# Nanobody substitutions against a DUF5615 domain-containing protein

The nanobody covered a largely helical surface of a DUF5615 domain-containing protein from a Pyrinomonadaceae bacterium. One side of the patch presented arginines and a tyrosine, while the other offered mostly small or aliphatic side chains beside a loop bearing another arginine. Nothing here was measured: the structures are models, and every verdict on binding is a prediction drawn from the modeled interface.

Target sequence: MKKKILLDHCLDWRLERYLPGHKVVTALDMGWDKVKNGALLSLAEGESFEVFITADQNLQYQQNLSGRTISIIVLVTQRNVLASLIPLAPKVLLTLETIQPGELVEVSA

Starting nanobody sequence: QVQLQESGGGLVQAGGSLRLSCAASGNPRDIEDMGWYRQAPGKEREFVAAIDFDDDTAYADSVKGRFTISRDNAKNTVYLQMNSLKPEDTAVYYCASGPWEYWGQGTQVTVSS

A model of the two together, with the target as the first chain:
């Protein structure tokens, strides 16, 4: 099922190439690269984004996700470079099929 | 549009070494990111190593410190140097190129104890 995905500006935008079948837009392209996490999620919901993908592992401790329509996938990797993100993409694709509104799922190798 | 051809597989005793090669031809943008995957009988294909357009590398935990991915851009060839081989490394090794749309036919690596 096709999802509208917001990609955190700290992640390599080329990751989109490994997520076929989905609409991926970066926070940088939206002009949201300096927006704080809570405000970012609200902006994303306002633009009908369904999933936010980030490497910020602390998001679950900083934000109350109850009642949100946007879901979050947190990529857990040792290095934030494309080579390290690529092997996570199959698990991201599987997660996108089952993730529920307001859910946060961590994806690691 | 991309052709990938693996070579260098074979039979080796545990503790030995092999070097796999993957010769790539086609659109340069489609061969910027390259990787190695492997599939043992009865198991799902698993990630082994990747090298991206910036030459940054990543490895599966099971091969870190033993395997090294590298490439020679003049030859459009990616290598997997496999040292300290173990029987559990026995698998068909596949080369992939970006965004993992293109795959080679595979080369068999068998590590005997």
């Amino acid at each position: 099922m096709k999802k509208k995905i917001l990609l955190d500006h700290c992640l390599d935008w080329r990751l989109e190439r490994y997520l076929p079948g989905h609409k991926v837009v970066t926070a940088l392209d939206m002009g949201w690269d300096k927006v704080k996490n809570g405000a970012l999620l609200s902006l994303a919901e306002g633009e009908s984004f369904e999933v936010f993908i980030t490497a910020d592992q602390n998001l679950q401790y900083q934000q109350n996700l109850s009642g949100r329509t946007i879901s979050i996938i947190v990529l857990v990797t040792q290095r934030n470079v494309l080579a390290s993100l690529i092997p996570l993409a199959p698990k991201v694709l599987l997660t996108l099929e089952t993730i529920q509104p307001g859910e946060l799922v961590e994806v690691s190798a | 549009q991309v052709q990938l051809q693996e070579s260098g597989g074979g039979l080796v005793q545990a503790g030995g070494s092999l070097r796999l090669s993957c010769a790539a031809s086609g659109n340069p943008r489609d061969i910027e990111d390259m990787g190695w995957y492997r599939q043992a009988p009865g198991k799902e294909r698993e990630f082994v190593a990747a090298i991206d357009f910036d030459d940054d590398t990543a490895y599966a935990d099971s091969v870190k410190g033993r395997f090294t991915i590298s490439r020679d851009n003049a030859k459009n060839t990616v290598y997997l140097q496999m040292n300290s081989l173990k029987p559990e490394d026995t698998a068909v090794y596949y080369c992939a190129s970006g965004p993992w749309e293109y795959w080679g036919q595979g080369t068999q690596v068998t590590v005997s104890s």

Numbering is sequential along each chain and follows no antibody scheme. Each design was made from, and compared with, the best one so far, called the incumbent.

## Design 1: Ala58→Leu and Gly98→Ala

The binder's Ala58, in CDR2, packed against target Ala83 and Ser84, while Gly98 in CDR3 only grazed target Tyr18. Enlarging both was computed to be strongly unfavorable, and the starting design remained the incumbent. The variant could not be placed reliably on the target. Crowding against the helix was a plausible cause, though either substitution could have been responsible.

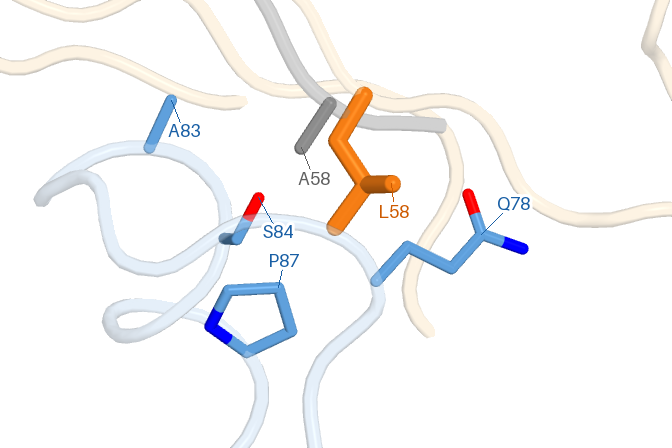
Ala58→Leu near target Gln78, Ala83, Ser84 and Pro87, with the old side chain gray, the new one orange and target residues blue. These views use one predicted model apiece and draw its polar contacts as dashes; the discussion ignores those that don't recur across predictions.

## Design 2: Ala50→Tyr and Pro99→Met

Ala50 in CDR2 made marginal contact with target Ala83, and Pro99 in CDR3 rested on target Arg17 and Tyr18. This pair was computed to be highly unfavorable and left no dependable model of the complex. Tyrosine may have been too large for its space, or the loop may have needed proline's rigidity.

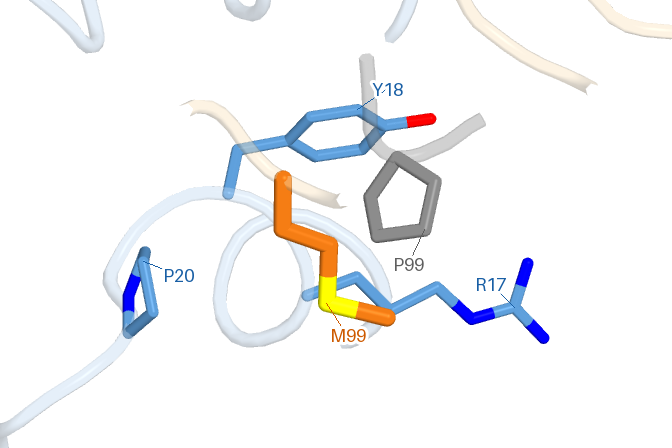
Pro99→Met beside target Arg17, Tyr18 and Pro20.

## Design 3: Asp33→Leu

In CDR1, Asp33 hydrogen-bonded to target Tyr18 and packed against both that residue and Ile86. Leucine alone was computed to be very unfavorable, with no trustworthy binding mode. It resembles aspartate in shape but cannot hydrogen-bond through its side chain, which suggested that the polar link to Tyr18 mattered more than added hydrophobic surface.

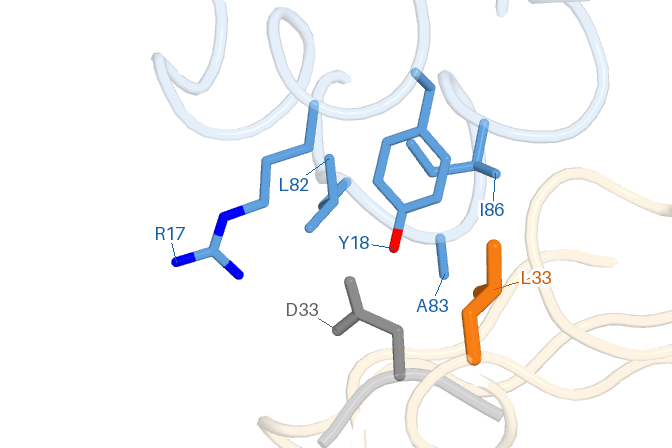
Asp33→Leu among target Arg17, Tyr18, Leu82, Ala83 and Ile86.

## Design 4: Asp33→Ile and Asp52→Phe

Besides Asp33, the partner of target Tyr18, this design replaced Asp52 in CDR2, which lay against target Leu82 and Ala83 and hydrogen-bonded to the Ala83 backbone. The combination was computed to be severely unfavorable, and its position on the target was uncertain. Neither new side chain could supply the old hydrogen bonds, although losing Asp33 might have been enough by itself.

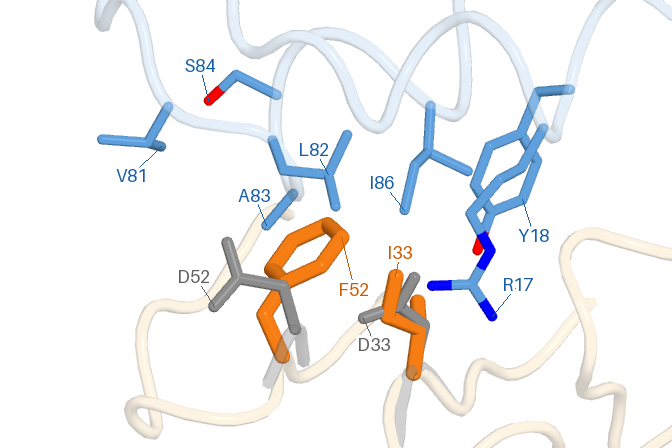
Asp33→Ile and Asp52→Phe laid onto the earlier design's pose, near target Tyr18, Leu82, Ala83 and Ile86.

## Design 5: Arg29→Tyr

Arg29 in CDR1 only brushed target Arg17. Tyrosine was computed to be about neutral and was not carried forward. The new residue made a hydrogen bond to Arg17 involving the backbone, but the binder's Glu32 lost its salt bridge to that arginine. The gain and loss may have roughly canceled.

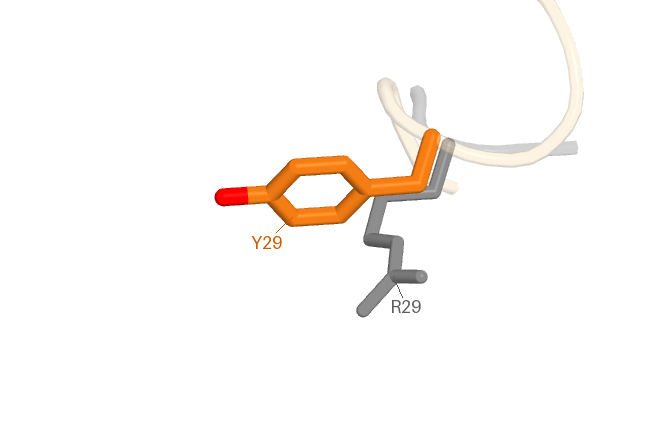
Arg29→Tyr, with no target residue near enough to be drawn.

## Design 6: Ala58→Met and Pro99→Gln

Ala58 sat against target Ala83 and Ser84, and Pro99 against target Arg17 and Tyr18. Replacing them with longer, flexible residues was computed to be strongly unfavorable. No reliable complex emerged. Both contacts may have depended on compact side chains, but their separate effects could not be told apart.

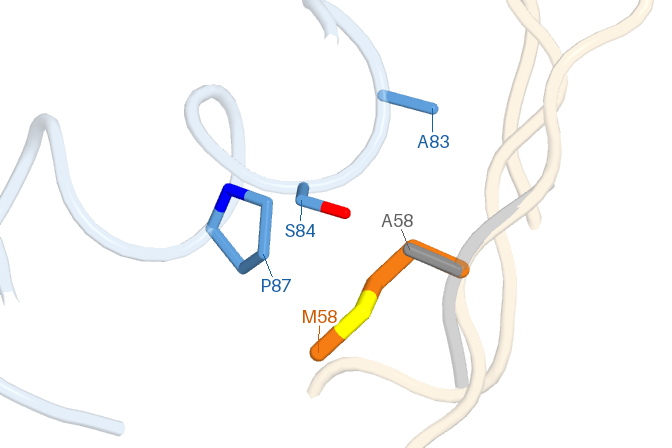
Ala58→Met facing target Ala83, Ser84 and Pro87.

## Design 7: Ala50→Pro

Here the only substitution was at Ala50, which scarcely reached target Ala83. Proline was computed to make essentially no difference, so the incumbent stood. Its ring packed against target Ala83 and Pro87, while the binder's Ala58 lost contact with Ser84. The site evidently had room for more than a methyl group, though the added packing brought no net predicted gain.

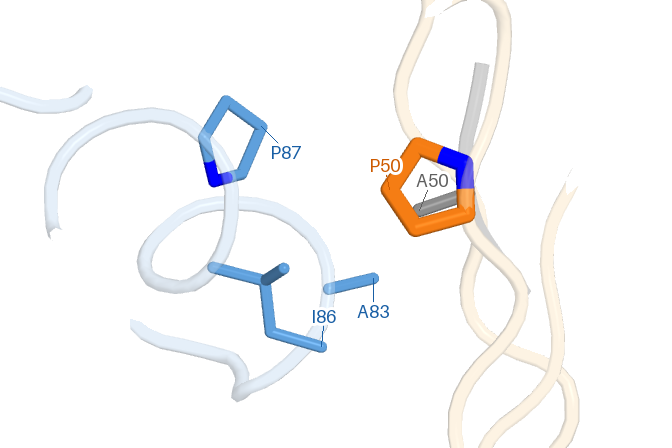
Ala50→Pro near target Ala83, Ile86 and Pro87.

## Design 8: Asp52→Asn and Ala58→Arg

Both original CDR2 residues touched target Ala83. Asp52 also bonded to its backbone and packed on Leu82, and Ala58 also met Ser84. Together the substitutions were computed to be highly unfavorable, leaving the binding mode unresolved. Asparagine keeps aspartate's size but drops its charge, and arginine adds bulk and positive charge near an already arginine-rich surface. Either could have disrupted the fit.

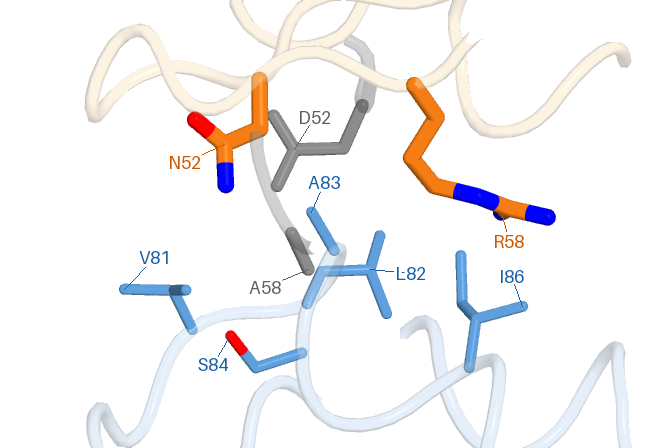
Asp52→Asn and Ala58→Arg along target Val81, Leu82, Ala83, Ser84 and Ile86.

## Design 9: Ala50→Leu

Ala50, with its slight contact to target Ala83, was next replaced by leucine. This was computed to be favorable, and the design became the incumbent. Leu50 packed against target Ala83, Ile86 and Pro87, although the binder's Ala58 again lost Ser84. Leucine probably filled a nonpolar gap, reaching Ile86 where proline had not, without the rigid bulk of tyrosine.

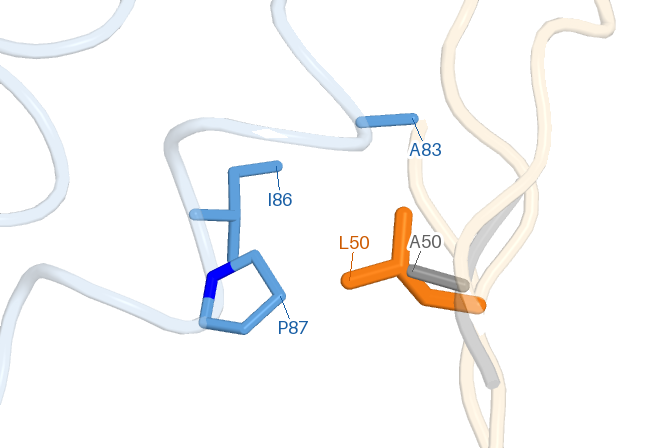
Ala50→Leu beside target Ala83, Ile86 and Pro87.

## Design 10: Pro99→Tyr and Trp100→Lys

In CDR3, Pro99 packed on target Arg17 and Tyr18, and Trp100 on target Tyr18 and Ile86. Changing both was computed to be very unfavorable. Tyr99 kept only the Arg17 contact, Lys100 found no steady partner, and the binder's Leu50 lost target Pro87. CDR3 thus no longer packed on Tyr18 through either position, a likely cost that could not be assigned to one substitution.

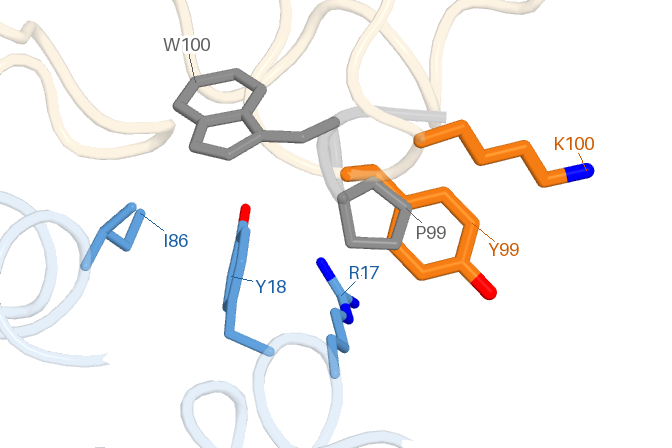
Pro99→Tyr and Trp100→Lys near target Arg17, Tyr18 and Ile86.

## Design 11: Asp54→Gln and Tyr59→His

Neither Asp54 nor Tyr59, both in CDR2, made steady contact with the target. The pair was computed to be favorable and joined Leu50 in the new incumbent. Gln54 and His59 had no lasting target partners either, so direct contacts did not explain the gain or show which substitution produced it.

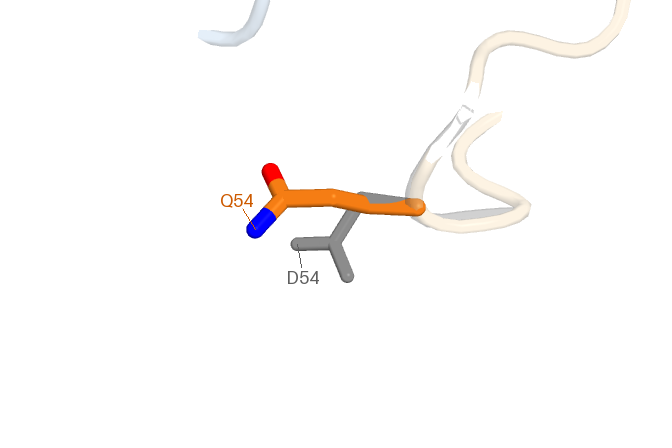
Asp54→Gln, with no target residue within drawing range.

## Design 12: Asp33→Trp and Asp52→Asn

In this incumbent, Asp33 hydrogen-bonded to target Tyr18, while Asp52 packed on target Leu82 and Ala83 and bonded to the latter's backbone. Their joint replacement was computed to be severely unfavorable, and no credible placement was found. Tryptophan was probably a poor stand-in for a small hydrogen-bond acceptor. The effect of asparagine was again masked by a second substitution.

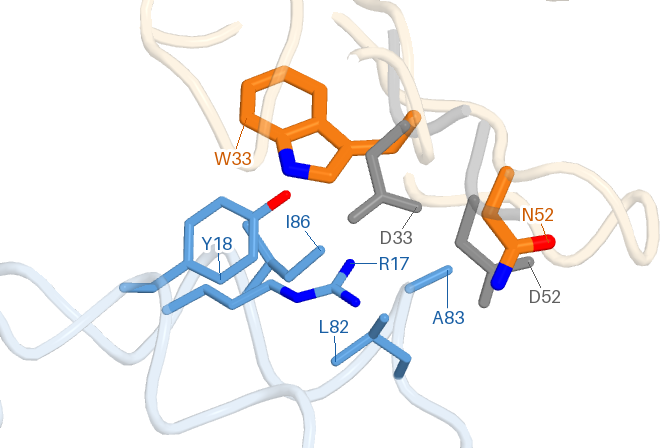
Asp33→Trp and Asp52→Asn laid onto the earlier design's pose, near target Arg17, Tyr18, Leu82, Ala83 and Ile86.

## Design 13: Phe53→Val and Trp100→Ser

Phe53 in CDR2 lay against target Arg14 and Leu82, and Trp100 in CDR3 against target Tyr18 and Ile86. Shrinking both aromatics was computed to be favorable, and both substitutions were carried forward. Val53 retained only Arg14, and Ser100 had no steady contact. Elsewhere, the binder's Asp33 regained packing on target Ile86 and Ala58 on Ser84, while Leu50 lost Pro87.

Less bulk may have let the binder settle differently, though neither substitution could be credited alone. Trp100 was evidently dispensable in this setting, hinting that design 10 had suffered from the change at position 99 or from lysine itself.

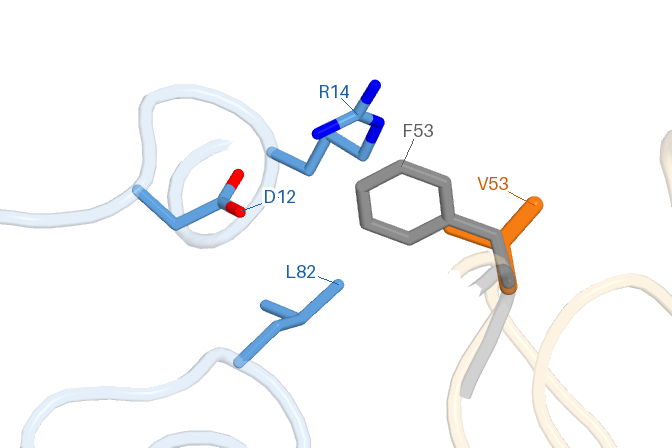
Phe53→Val near target Asp12, Arg14 and Leu82.

## Design 14: Asp33→Phe and Asp52→Trp

Asp33 now bonded to target Tyr18 and packed on Ile86, and Asp52 still held target Leu82 and Ala83. Aromatics at both positions were computed to be strongly unfavorable. The model gave no dependable arrangement of the two proteins, plausibly because large rings had replaced two short hydrogen-bonding groups in close quarters.

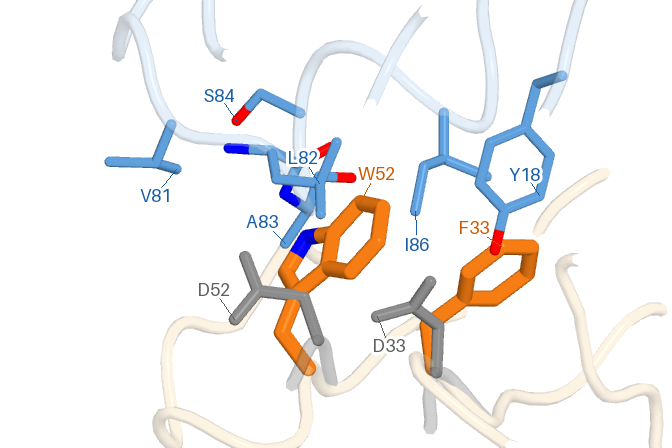
Asp33→Phe and Asp52→Trp laid onto the earlier design's pose, near target Tyr18, Leu82, Ala83 and Ile86.

## Design 15: Ala58→Gln

Ala58, packed against target Ala83 and Ser84, was changed on its own. Glutamine was computed to be unfavorable, though less drastically than the earlier pairs involving this position. Gln58 kept both contacts and added a hydrogen bond to Ser84. That bond apparently did not repay the cost of accommodating a longer polar side chain, consistent with the results for designs carrying leucine, methionine or arginine here.

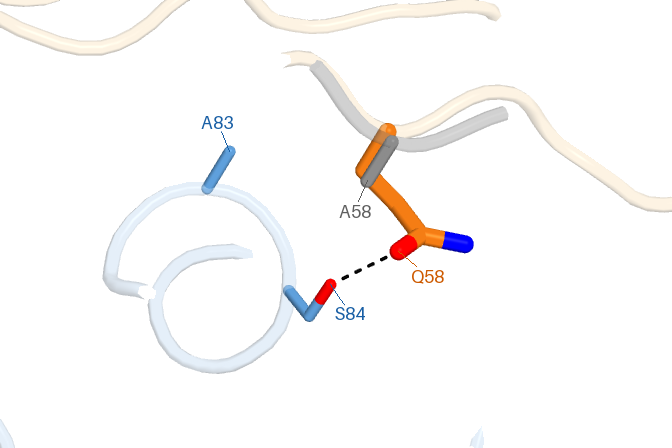
Ala58→Gln beside target Ala83 and Ser84.

## Design 16: Glu32→Tyr and Asp52→Trp

Glu32 in CDR1 formed a salt bridge with target Arg17, and Asp52 packed on target Leu82 and Ala83 with its backbone hydrogen bond intact. The double substitution was computed to be highly unfavorable and yielded no reliable complex. Design 5 had lost the salt bridge without a net penalty, so suspicion leaned toward Trp52, although Tyr32 could also have interfered.

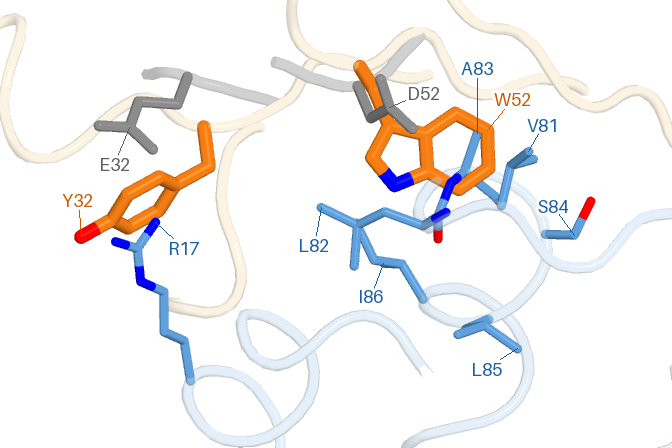
Glu32→Tyr and Asp52→Trp laid onto the earlier design's pose, near target Arg17, Val81, Leu82, Ala83 and Ile86.

## The final design

The best overall was design 13, carrying Ala50→Leu, Phe53→Val, Asp54→Gln, Tyr59→His and Trp100→Ser. Its interface was modeled with confidence and was computed to be far more favorable than that of the starting design.

Final sequence: QVQLQESGGGLVQAGGSLRLSCAASGNPRDIEDMGWYRQAPGKEREFVALIDVQDDTAHADSVKGRFTISRDNAKNTVYLQMNSLKPEDTAVYYCASGPSEYWGQGTQVTVSS

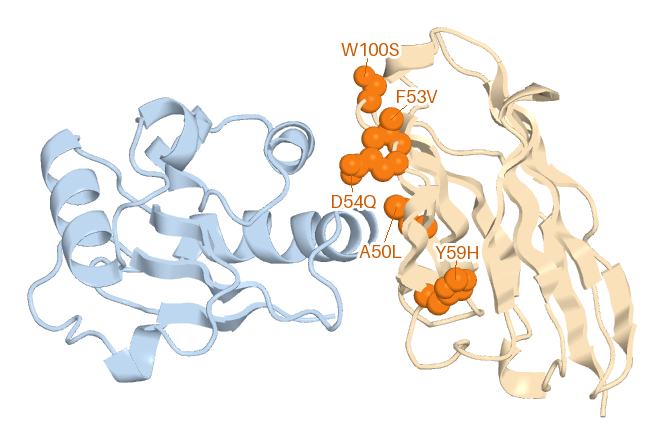
The final complex, with the target pale blue, the binder pale orange and side chains that differ from the start as orange spheres.

## What the predictions favored for this target

The predictions favored short acidic side chains and moderate nonpolar packing. The best-supported requirement was the binder's Asp33, hydrogen-bonded to target Tyr18. Asp52 at the target's Ala83 backbone and Pro99 against Arg17 and Tyr18 also appeared worth keeping, although neither was changed alone. Glu32 and Asp56 paired with target Arg17 and Arg79, the Thr57 backbone bonded to Arg79, and framework Phe47 covered target Pro87. The last three of these binder residues were never varied.

Against the target helix bearing Ala83, the models preferred a medium aliphatic residue, leucine, at binder position 50 and a small one, alanine, at 58. Valine at 53 with serine at 100 was favored over the original aromatics, and Gln54 with His59 helped as a pair without direct contact. The predictions argued against hydrophobic replacements for Asp33, larger side chains at 58 and, less directly, aromatics at 52 or the loss of Pro99. An added contact was not in itself a reason to expect tighter binding.